Designing an antibody against an exposed tyrosine on a DNA methylase domain

Y37 is the residue to notice on this target, the DNA methylase N-4/N-6 domain-containing protein. It is an aromatic side chain on a loop, and both chains of the antibody lean on it. Around it lie K29 and L32 on a helix, Y50 on another loop and R55 on a strand. The site therefore offers greasy and aromatic surface edged with positive charge.

Target sequence: MNKAFEIEVIGMGNNITGYPGAFTPVVNKIILSVLNYESKVLHLFSGVSYIGDERVDIERPEATKREDIIKFIENDKRKWDFVILDPPYEIKQKSKLEEYGRASSVAADVILRRKLVDYFNKYTENILWLDMCAPMPKNFKRVKLWFLFPGGYHTIRVLSWLKRTSQEVFEFN

The binder is an antibody Fv, a heavy and a light variable domain, numbered straight along each chain. In the starting design, heavy A100, L103, A107 and F108 (all CDR-H3) meet Y37, joined by light Y49 and K55. Light F52 lies on K29, and light Y94 on Y50.

Starting design: VH: QVQLVQSGAEVKKPGSSVKVSCKASGGTFSSSSISWVRQAPGQGLEWMGGIYARNGTTNYAQKFQGRVTITADESTSTAYMELSSLRSEDTAVYYCARLAPALGVLAFWGQGTLVTVSS VL: DIQMTQSPSSLSASVGDRVTITCRASQSVDLFLNWYQQKPGKAPKLLIYAAFLLKSGVPSRFSGSGSGTDFTLTISSLQPEDFATYYCQQFYGYTGTFGQGTKVEIK

Backbone model:
């Protein structure tokens, strides 16, 4: 039986970058405290962030790889200590819908979610997943959740630290 | 264990170029970034630029833009820094250092290479 | 390039003293600020990264604090081996710059 996971509730702080959805200093501090400086880190949907040995984003010059995430994970076979993701918020009618009350594009898109979870199962030991929900991919366990309060009427965000579980092999004699 | 071994000391004339090598052992070179930092006698540390070895992407400090060229050879696990149009004020110890890119930290340093520029 | 201003440029202190060194960035660097120690004739040695995290093996008398533009390195009880020059370095956006250094000398 694995231990219960930790929960922390914390104020998210202000975004100082001018880029919508960028990590705040509070979120950066949490992420940097979980990583160690020798970790091999993949950052998907990296935006303006400089955290990660490989940073994948469709458009941002701060990324080391500017390409579609699906194309990237279909071709990448390297092993990672951590994968970080903060997927973009997608809405069917983007010009008319609030970003609040909907899961990120990854959590809500079954096909995209399955492809990412299959990739995680093959290639990473840990996931740091920032979303509006607390995802639970197969073969991972929660180590810690941070409930992040941005203030005002803005949607609460959840940062999940997920670690690969070992599968037990049972033999009957 | 990561180790960085640099080429030996050099004496150069003004107007010439110098190319310093930095051979990495231990760890994975292709996922590394190598930075170059110099230190003139009695002076502080000065970041010159760096290279991400996997794809050859470089960044240079504004002061050295146009005079410095940083390259890497993945097959030999060696990074190079070439500084052109040398002046006497370029006399310094030149260090390479391995960047831990996830955290932006120079965790492992070479031994330094003294470059003396004199007429 | 982001300018890093370090103070003081030198200080004299006795063994056991509390020493504080400050570093100011010309613009926010968030937590992407490192501290290095350098002894004469040696390459710099990482002490603190991400403003507040100690590198493995660094004594706990060293601590770092701050974020944004203002950062502090503290040595809670100075030891004989701590007489050295200390540098801050920002690495926001992979265009690093160093402070000018602070030389810590025996009084």
């Amino acid at each position: 039986m694995n231990k219960a996971f930790e929960i922390e509730v914390i104020g998210m702080g202000n975004n100082i970058t001018g880029y919508p959805g960028a990590f705040t200093p509070v979120v950066n501090k949490i992420i940097l405290s979980v990583l160690n400086y020798e970790s091999k880190v993949l950052h998907l949907f990296s935006g303006v962030s400089y955290i990660g040995d490989e940073r994948v984003d469709i458009e941002r010059p701060e990324a080391t790889k500017r390409e579609d995430i699906i194309k990237f994970i279909e071709n990448d076979k390297r092993k990672w200590d951590f994968v970080i993701l903060d997927p973009p918020y997608e809405i069917k009618q983007k010009s008319k819908l609030e970003e609040y009350g909907r899961a990120s594009s990854v959590a809500a898109d079954v096909i995209l979610r399955r492809k990412l979870v299959d990739y995680f199962n093959k290639y990473t030991e840990n996931i740091l997943w920032l979303d509006m929900c607390a995802p639970m991919p197969k073969n991972f366990k929660r180590v810690k959740l941070w409930f992040l309060f941005p203030g005002g009427y803005h949607t609460i965000r959840v940062l999940s630290w997920l670690k690969r579980t070992s599968q037990e092999v049972f033999e009957f004699n | 264990q990561v180790q960085l071994v640099q080429s030996g000391a050099e004496v150069k004339k003004p107007g010439s170029s110098v190319k310093v090598s930095c051979k990495a052992s231990g760890g994975t070179f292709s996922s590394s970034s190598i930075s170059w930092v110099r230190q003139a006698p009695g002076q502080g540390l000065e970041w010159m630029g760096g290279i991400y070895a996997r794809n050859g992407t470089t960044n240079y400090a504004q002061k050295f833009q146009g005079r410095v060229t940083i390259t890497a050879d993945e097959s030999t696990s060696t990074a190079y820094m070439e500084l052109s149009s040398l002046r006497s004020e370029d006399t310094a110890v030149y260090y390479c250092a391995r960047l831990a890119p996830a955290l932006g930290v120079l965790a492992f340093w070479g031994q330094g290479t003294l470059v003396t520029v004199s007429s | 390039d982001i300018q890093m201003t370090q103070s003081p440029s030198s200080l004299s202190a006795s063994v056991g003293d509390r020493v504080t060194i400050t570093c100011r960035a010309s613009q926010s660097v968030d937590l992407f600020l490192n501290w290095y120690q350098q002894k004469p004739g040696k390459a710099p040695k990482l002490l603190i990264y991400a403003a507040f995290l100690l590198k493995s093996g660094v004594p706990s008398r060293f601590s770092g604090s701050g974020s944004g533009t203002d950062f502090t390195l503290t040595i809670s009880s100075l030891q004989p081996e701590d007489f050295a020059t200390y540098y801050c370095q920002q690495f926001y956006g992979y265009t690093g710059t160093f402070g000018q250094g602070t030389k810590v000398e025996i009084k």

Every structure and every verdict below is computed, not measured in a lab. Each design changes the template, meaning the best design so far, and a change is kept only if the predicted binding improves.

Q: Light K55, in CDR-L2, rests on target Y37, and light Y94, in CDR-L3, rests on target Y50. quick q: does K55A + Y94G make the binder bind the target better?

A: No, predicted binding stays about the same, and the template is kept. A55 and G94 hardly reach their old partners, and heavy F108 also loses Y37. The trimmed side chains were probably adding little at the edge of the site.

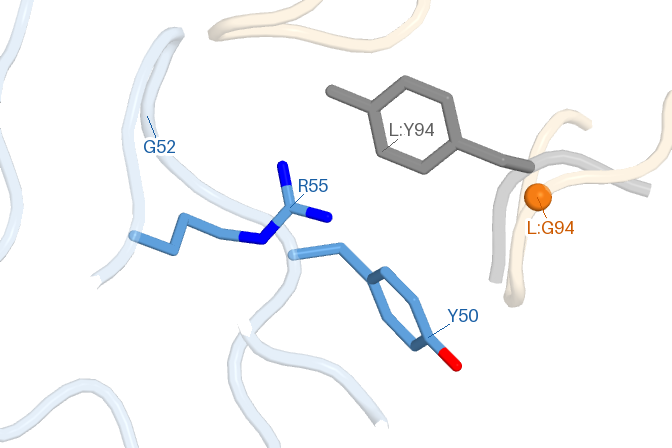
Light Y94G, with target residues Y50, G52 and R55; the old side chain is gray, the new one orange and the target blue. Throughout, dashed lines are the polar contacts of just the one model drawn; the discussion ignores those that don't recur across predictions.

Q: Light D30, in CDR-L1, hydrogen-bonds to target N28, while light F52, in CDR-L2, covers K29. Suppose D30V + F52Y were present. Would this binder become a poorer binder of the target?

A: Yes, a poorer one by prediction, so the template stands. V30 still touches N28 but its side chain cannot hydrogen-bond, and Y52 still covers K29. The new hydroxyl may suit position 52 less well than a plain ring, but the two changes came together and neither can be blamed alone.

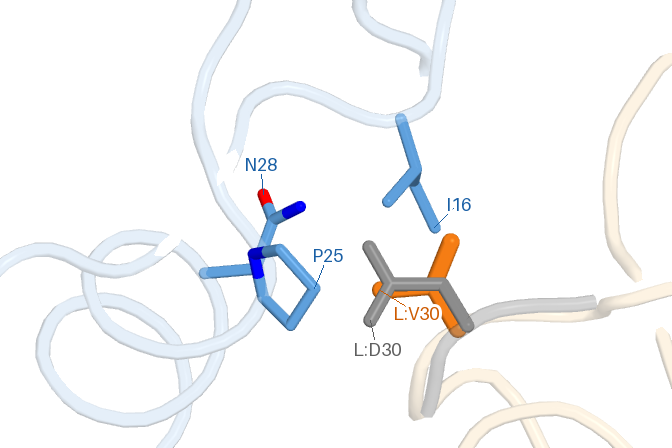
Light D30V, with target residues I16, P25 and N28.

Q: Light S28, in CDR-L1, only grazes target I16, and light L53, in CDR-L2, sits against L32. Is predicted binding better after S28L + L53I, or not?

A: Not better; unchanged, and the template stays. L28 still only grazes I16, and I53 keeps L32. Light Y94 picks up a hydrogen bond to R55 while light L31 lets go of L32. Leucine and isoleucine are alike in size and greasiness, which likely explains the quiet result at 53.

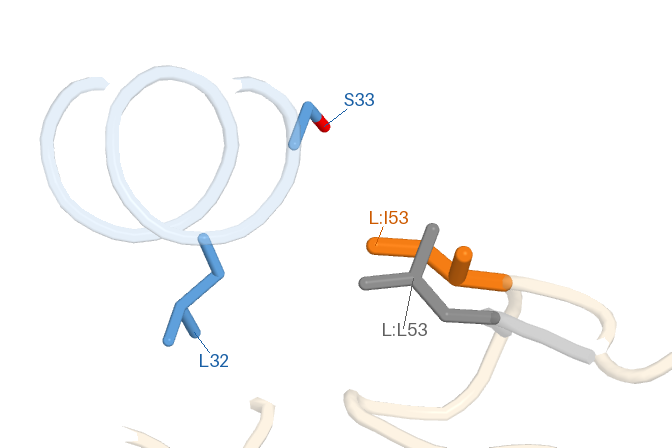
Light L53I, with target residues L32 and S33.

Q: Heavy G104, in CDR-H3, has no lasting contact with the target, and light G93, in CDR-L3, just brushes Y50. quick q: does G104K + G93P make the binder bind the target better?

A: Yes, predicted binding goes up, and both changes join the template. K104 hydrogen-bonds to the backbone of Y50 and lies against its side, despite sitting near the like-charged R55. P93 also rests on Y50, and light Y94 now hydrogen-bonds to R55, though light F32 loses I51. Two glycines with no side chain to offer have probably become useful surface against Y50; the credit is shared.

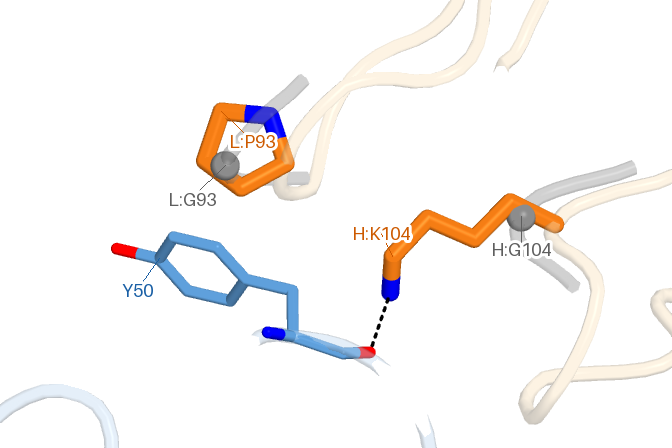
Heavy G104K and light G93P, with target residue Y50.

Q: Heavy L103, in CDR-H3, nestles against target L32, L35, N36 and Y37. Suppose L103H were present. Would this binder become a poorer binder of the target?

A: No, a better one by prediction, and H103 enters the template. It keeps all four neighbors and adds a hydrogen bond to the backbone of L32, while heavy A102 loses V41. Histidine's ring is both flat and polar, so it can likely serve the greasy and the polar parts of this spot at once.

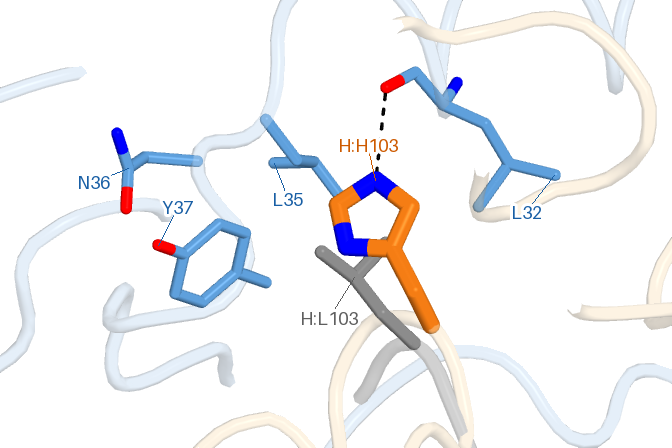
Heavy L103H, with target residues L32, L35, N36 and Y37.

Q: Heavy T28, in CDR-H1, has no lasting contact, and light F52 covers target K29. Is predicted binding better after T28F + F52L, or not?

A: Not. It's far worse, and the template holds. F28 finds K40, and L52 still touches K29. Leucine is greasy but has no aromatic ring to set against the lysine's charge, a likely cost, though T28F may share the blame.

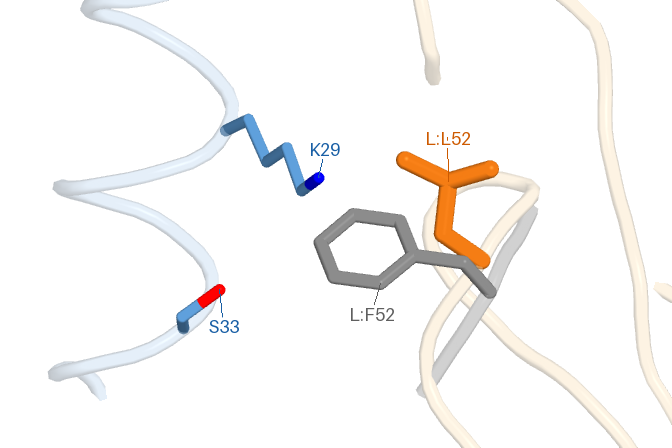
Light F52L, with target residues K29 and S33.

Q: Heavy A100, in CDR-H3, touches target Y37, while light Y94 touches Y50 and hydrogen-bonds to R55. quick q: does A100P + Y94L make the binder bind the target better?

A: No, it is predicted to bind worse, and the template stays. P100 keeps Y37 and L94 keeps Y50, but the bond to R55 is gone, since leucine has no polar group to make it. Heavy R98 gains a salt bridge with E38, yet heavy K104 loses its hydrogen bond to Y50. The pair leaves the main cause open.

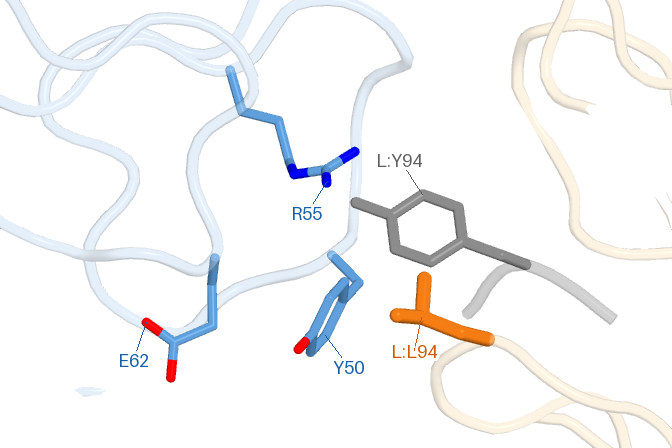
Light Y94L, with target residues Y50, R55 and E62.

Q: Light F52 covers target K29. Suppose F52D were present, alone. Would this binder become a poorer binder of the target?

A: Yes, a far poorer one by prediction, and the template is unchanged. This happens even though D52 forms a salt bridge with K29 and heavy H103 gains a hydrogen bond to the backbone of L35. The contacts don't account for the drop; losing the large aromatic surface is the likeliest reason.

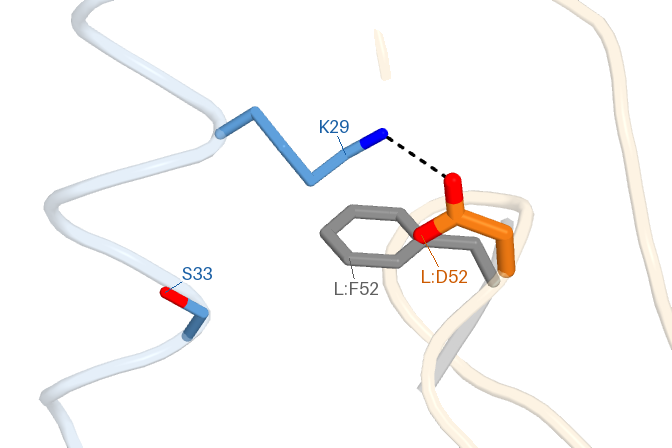
Light F52D, with target residues K29 and S33.

Q: Light F52 covers target K29, and light P93 rests on Y50. Is predicted binding better after F52Y + P93W, or not?

A: Not. It's far worse, and the template remains. Y52 stays on K29 and adds a hydrogen bond to its backbone, but W93 has no lasting contact and heavy K104 loses Y50 entirely. Tryptophan is much bulkier than proline and may crowd the area, though the changes were not tested separately.

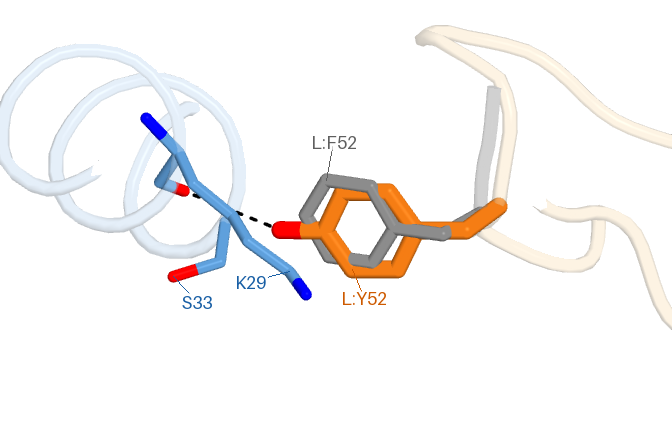
Light F52Y, with target residues K29 and S33.

Q: Heavy S31, in CDR-H1, only brushes target K40. quick q: does S31D make the binder bind the target better?

A: No, predicted binding stays about the same, and the template is kept. D31 does form a salt bridge with K40, while light K55 loses Y37. Exposed charge pairs often repay little, because both partners must give up water.

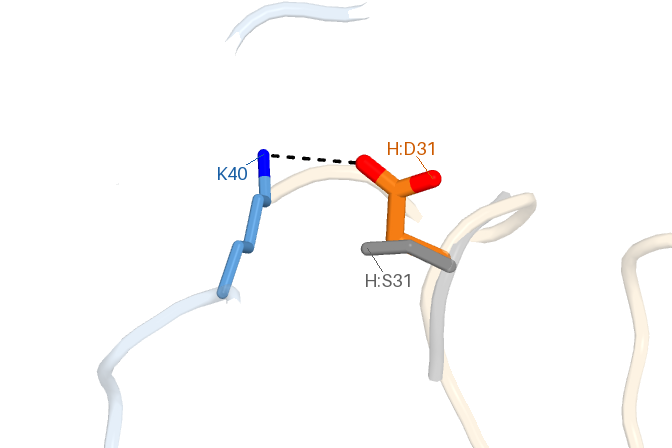
Heavy S31D, with target residue K40.

Q: Heavy A102, in CDR-H3, lightly touches several target residues, including L35, V41 and D53, and light K55 rests on Y37. Suppose A102S + K55A were present. Would this binder become a poorer binder of the target?

A: No, about as good as before by prediction, so the template stands. S102 hydrogen-bonds to the backbone of G52, and A55 no longer has a lasting contact. The small gain and small loss may cancel, or both may matter little.

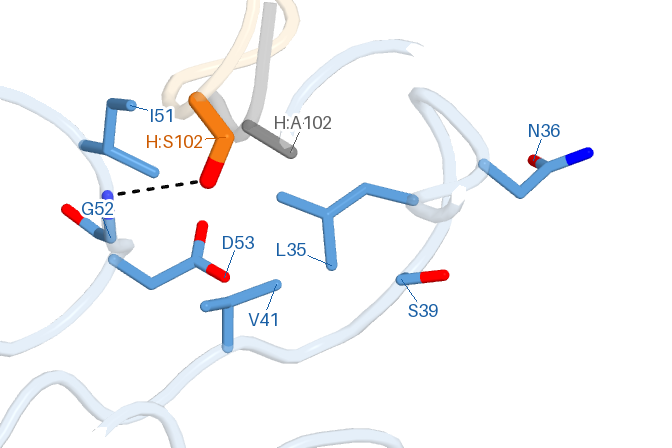
Heavy A102S, with target residues L35, N36, S39, V41, I51, G52 and D53.

Q: Light F52 covers target K29. Is predicted binding better after F52Q, or not?

A: Not. It's far worse, and the template stays. Q52 hydrogen-bonds to K29 and still lies against it, and heavy H103 gains the backbone of L35. As with aspartate, a new polar contact doesn't seem to make up for the missing ring.

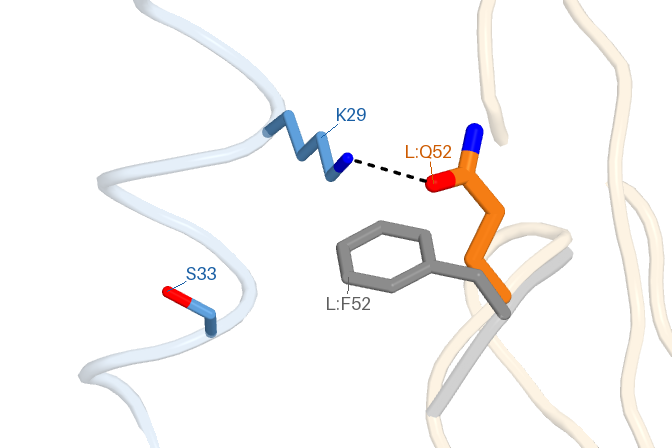
Light F52Q, with target residues K29 and S33.

Q: Light F32, in CDR-L1, sits on target L32. quick q: does F32W make the binder bind the target better?

A: No, predicted binding stays about the same, and the template is kept. W32 holds L32 and also reaches Y50 and I51. Both residues are greasy and aromatic, so the extra size apparently adds nothing the site needs.

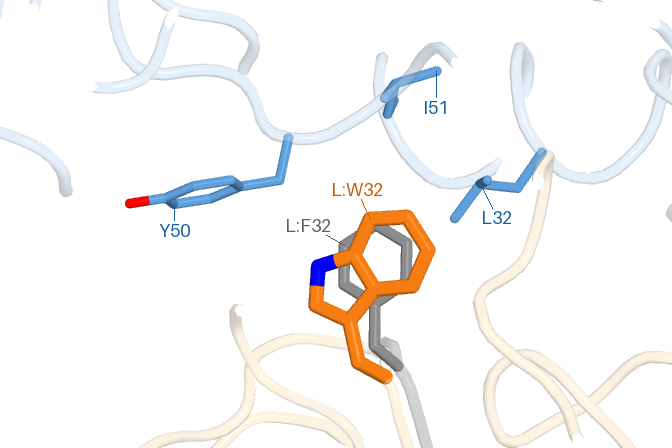
Light F32W, with target residues L32, Y50 and I51.

Q: Heavy S31 brushes target K40, and light Y92, in CDR-L3, rests on Y50. Suppose S31A + Y92I were present. Would this binder become a poorer binder of the target?

A: No, about as good as before by prediction, and the template remains. A31 touches nothing lasting, while I92 keeps Y50. Light F32 gains Y50 just as light Y94 loses it. Isoleucine is probably greasy enough to stand in for tyrosine here.

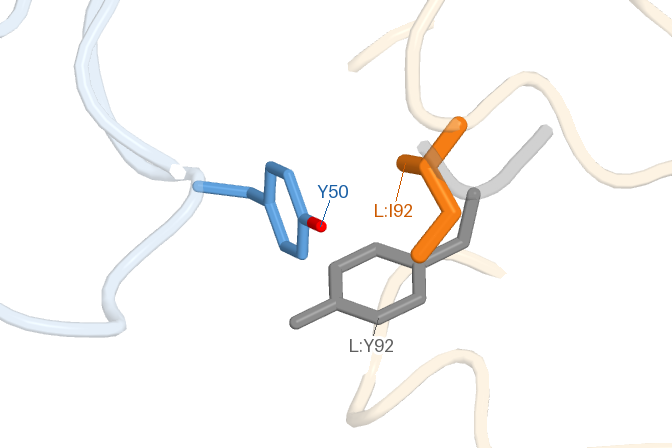
Light Y92I, with target residue Y50.

Q: Heavy A100 touches target Y37, and light D30 hydrogen-bonds to N28. Is predicted binding better after A100Y + D30E, or not?

A: Better, yes, and both changes join the template. Y100 covers Y37 and E38, while E30 merely grazes N28. Heavy F108 and light K55 both lose Y37. A large ring probably covers the target's tyrosine better than a methyl group can, though D30E came along and its share is unknown.

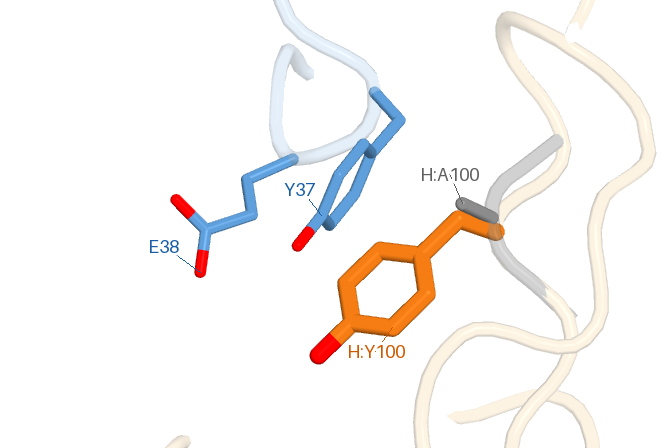
Heavy A100Y, with target residues Y37 and E38.

Q: Heavy H103 hydrogen-bonds to the backbone of target L32 and touches L32, L35, N36 and Y37. quick q: does H103K make the binder bind the target better?

A: No, it is predicted to bind far worse, and the template stays. K103 keeps those neighbors and even adds a hydrogen bond to the backbone of L35, but heavy P101 loses D53 and heavy A102 loses Y37. Lysine's full charge is likely costly beside greasy L32 and L35.

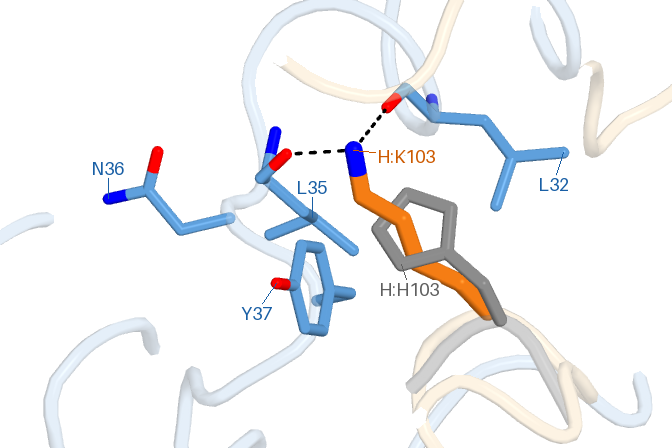
Heavy H103K, with target residues L32, L35, N36 and Y37.

Q: Heavy H103 holds the same four target residues, and heavy V105, also in CDR-H3, touches Y37. Suppose H103Y + V105P were present. Would this binder become a poorer binder of the target?

A: Yes, a far poorer one by prediction, and the template stands. Y103 hydrogen-bonds to the backbone of L32, L35 and N36, and P105 keeps Y37, but heavy K104 loses Y50. Tyrosine is larger than histidine and may fit less well, though V105P could be responsible instead.

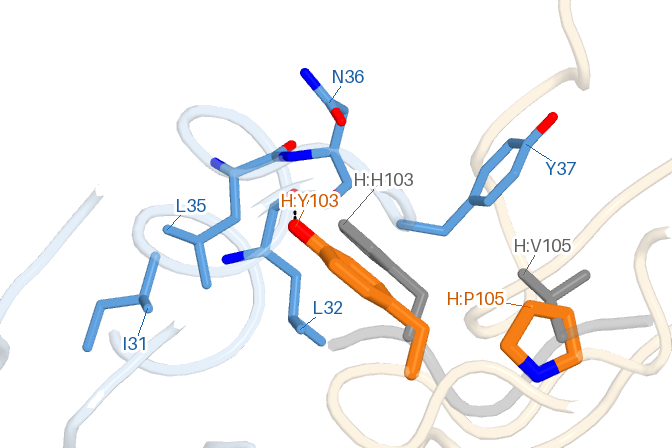
Heavy H103Y and V105P, with target residues I31, L32, L35, N36 and Y37.

The best design is therefore the one carrying heavy A100Y, L103H and G104K with light D30E and G93P. It is predicted to bind far better than the start.

Final design: VH: QVQLVQSGAEVKKPGSSVKVSCKASGGTFSSSSISWVRQAPGQGLEWMGGIYARNGTTNYAQKFQGRVTITADESTSTAYMELSSLRSEDTAVYYCARLYPAHKVLAFWGQGTLVTVSS VL: DIQMTQSPSSLSASVGDRVTITCRASQSVELFLNWYQQKPGKAPKLLIYAAFLLKSGVPSRFSGSGSGTDFTLTISSLQPEDFATYYCQQFYPYTGTFGQGTKVEIK

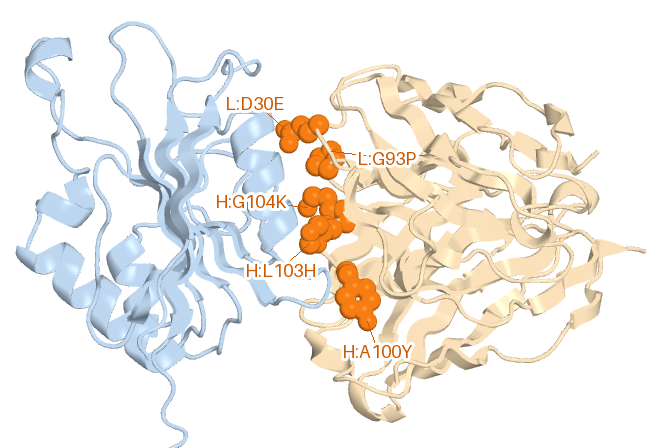
The whole final complex, target pale blue and binder pale orange, with the side chains that differ from the start as orange spheres.

What does this target want from a binder? The predictions favor a heavy CDR-H3 that does most of the work: a broad aromatic at 100 over Y37, a histidine at 103 among L32, L35, N36 and Y37, and a lysine at 104 reaching Y50. Only the histidine was tested alone; the other two arrived with light-chain partners. At 103, leucine, lysine and tyrosine all fare worse, tyrosine only in a pair.

On the light chain, the clearest advice is to keep phenylalanine at 52, over K29. Aspartate and glutamine fail there on their own, and leucine and tyrosine fail in pairs. Proline at 93 is favored beside Y50, while tryptophan there came with a large loss, also in a pair.

Some positions look forgiving: heavy 31, and light 32, 53, 55 and 92. Avoid trading a well-placed ring for a charge or a hydrogen bond, and don't judge a change by the contacts it gains, since several of the poorest designs gained some.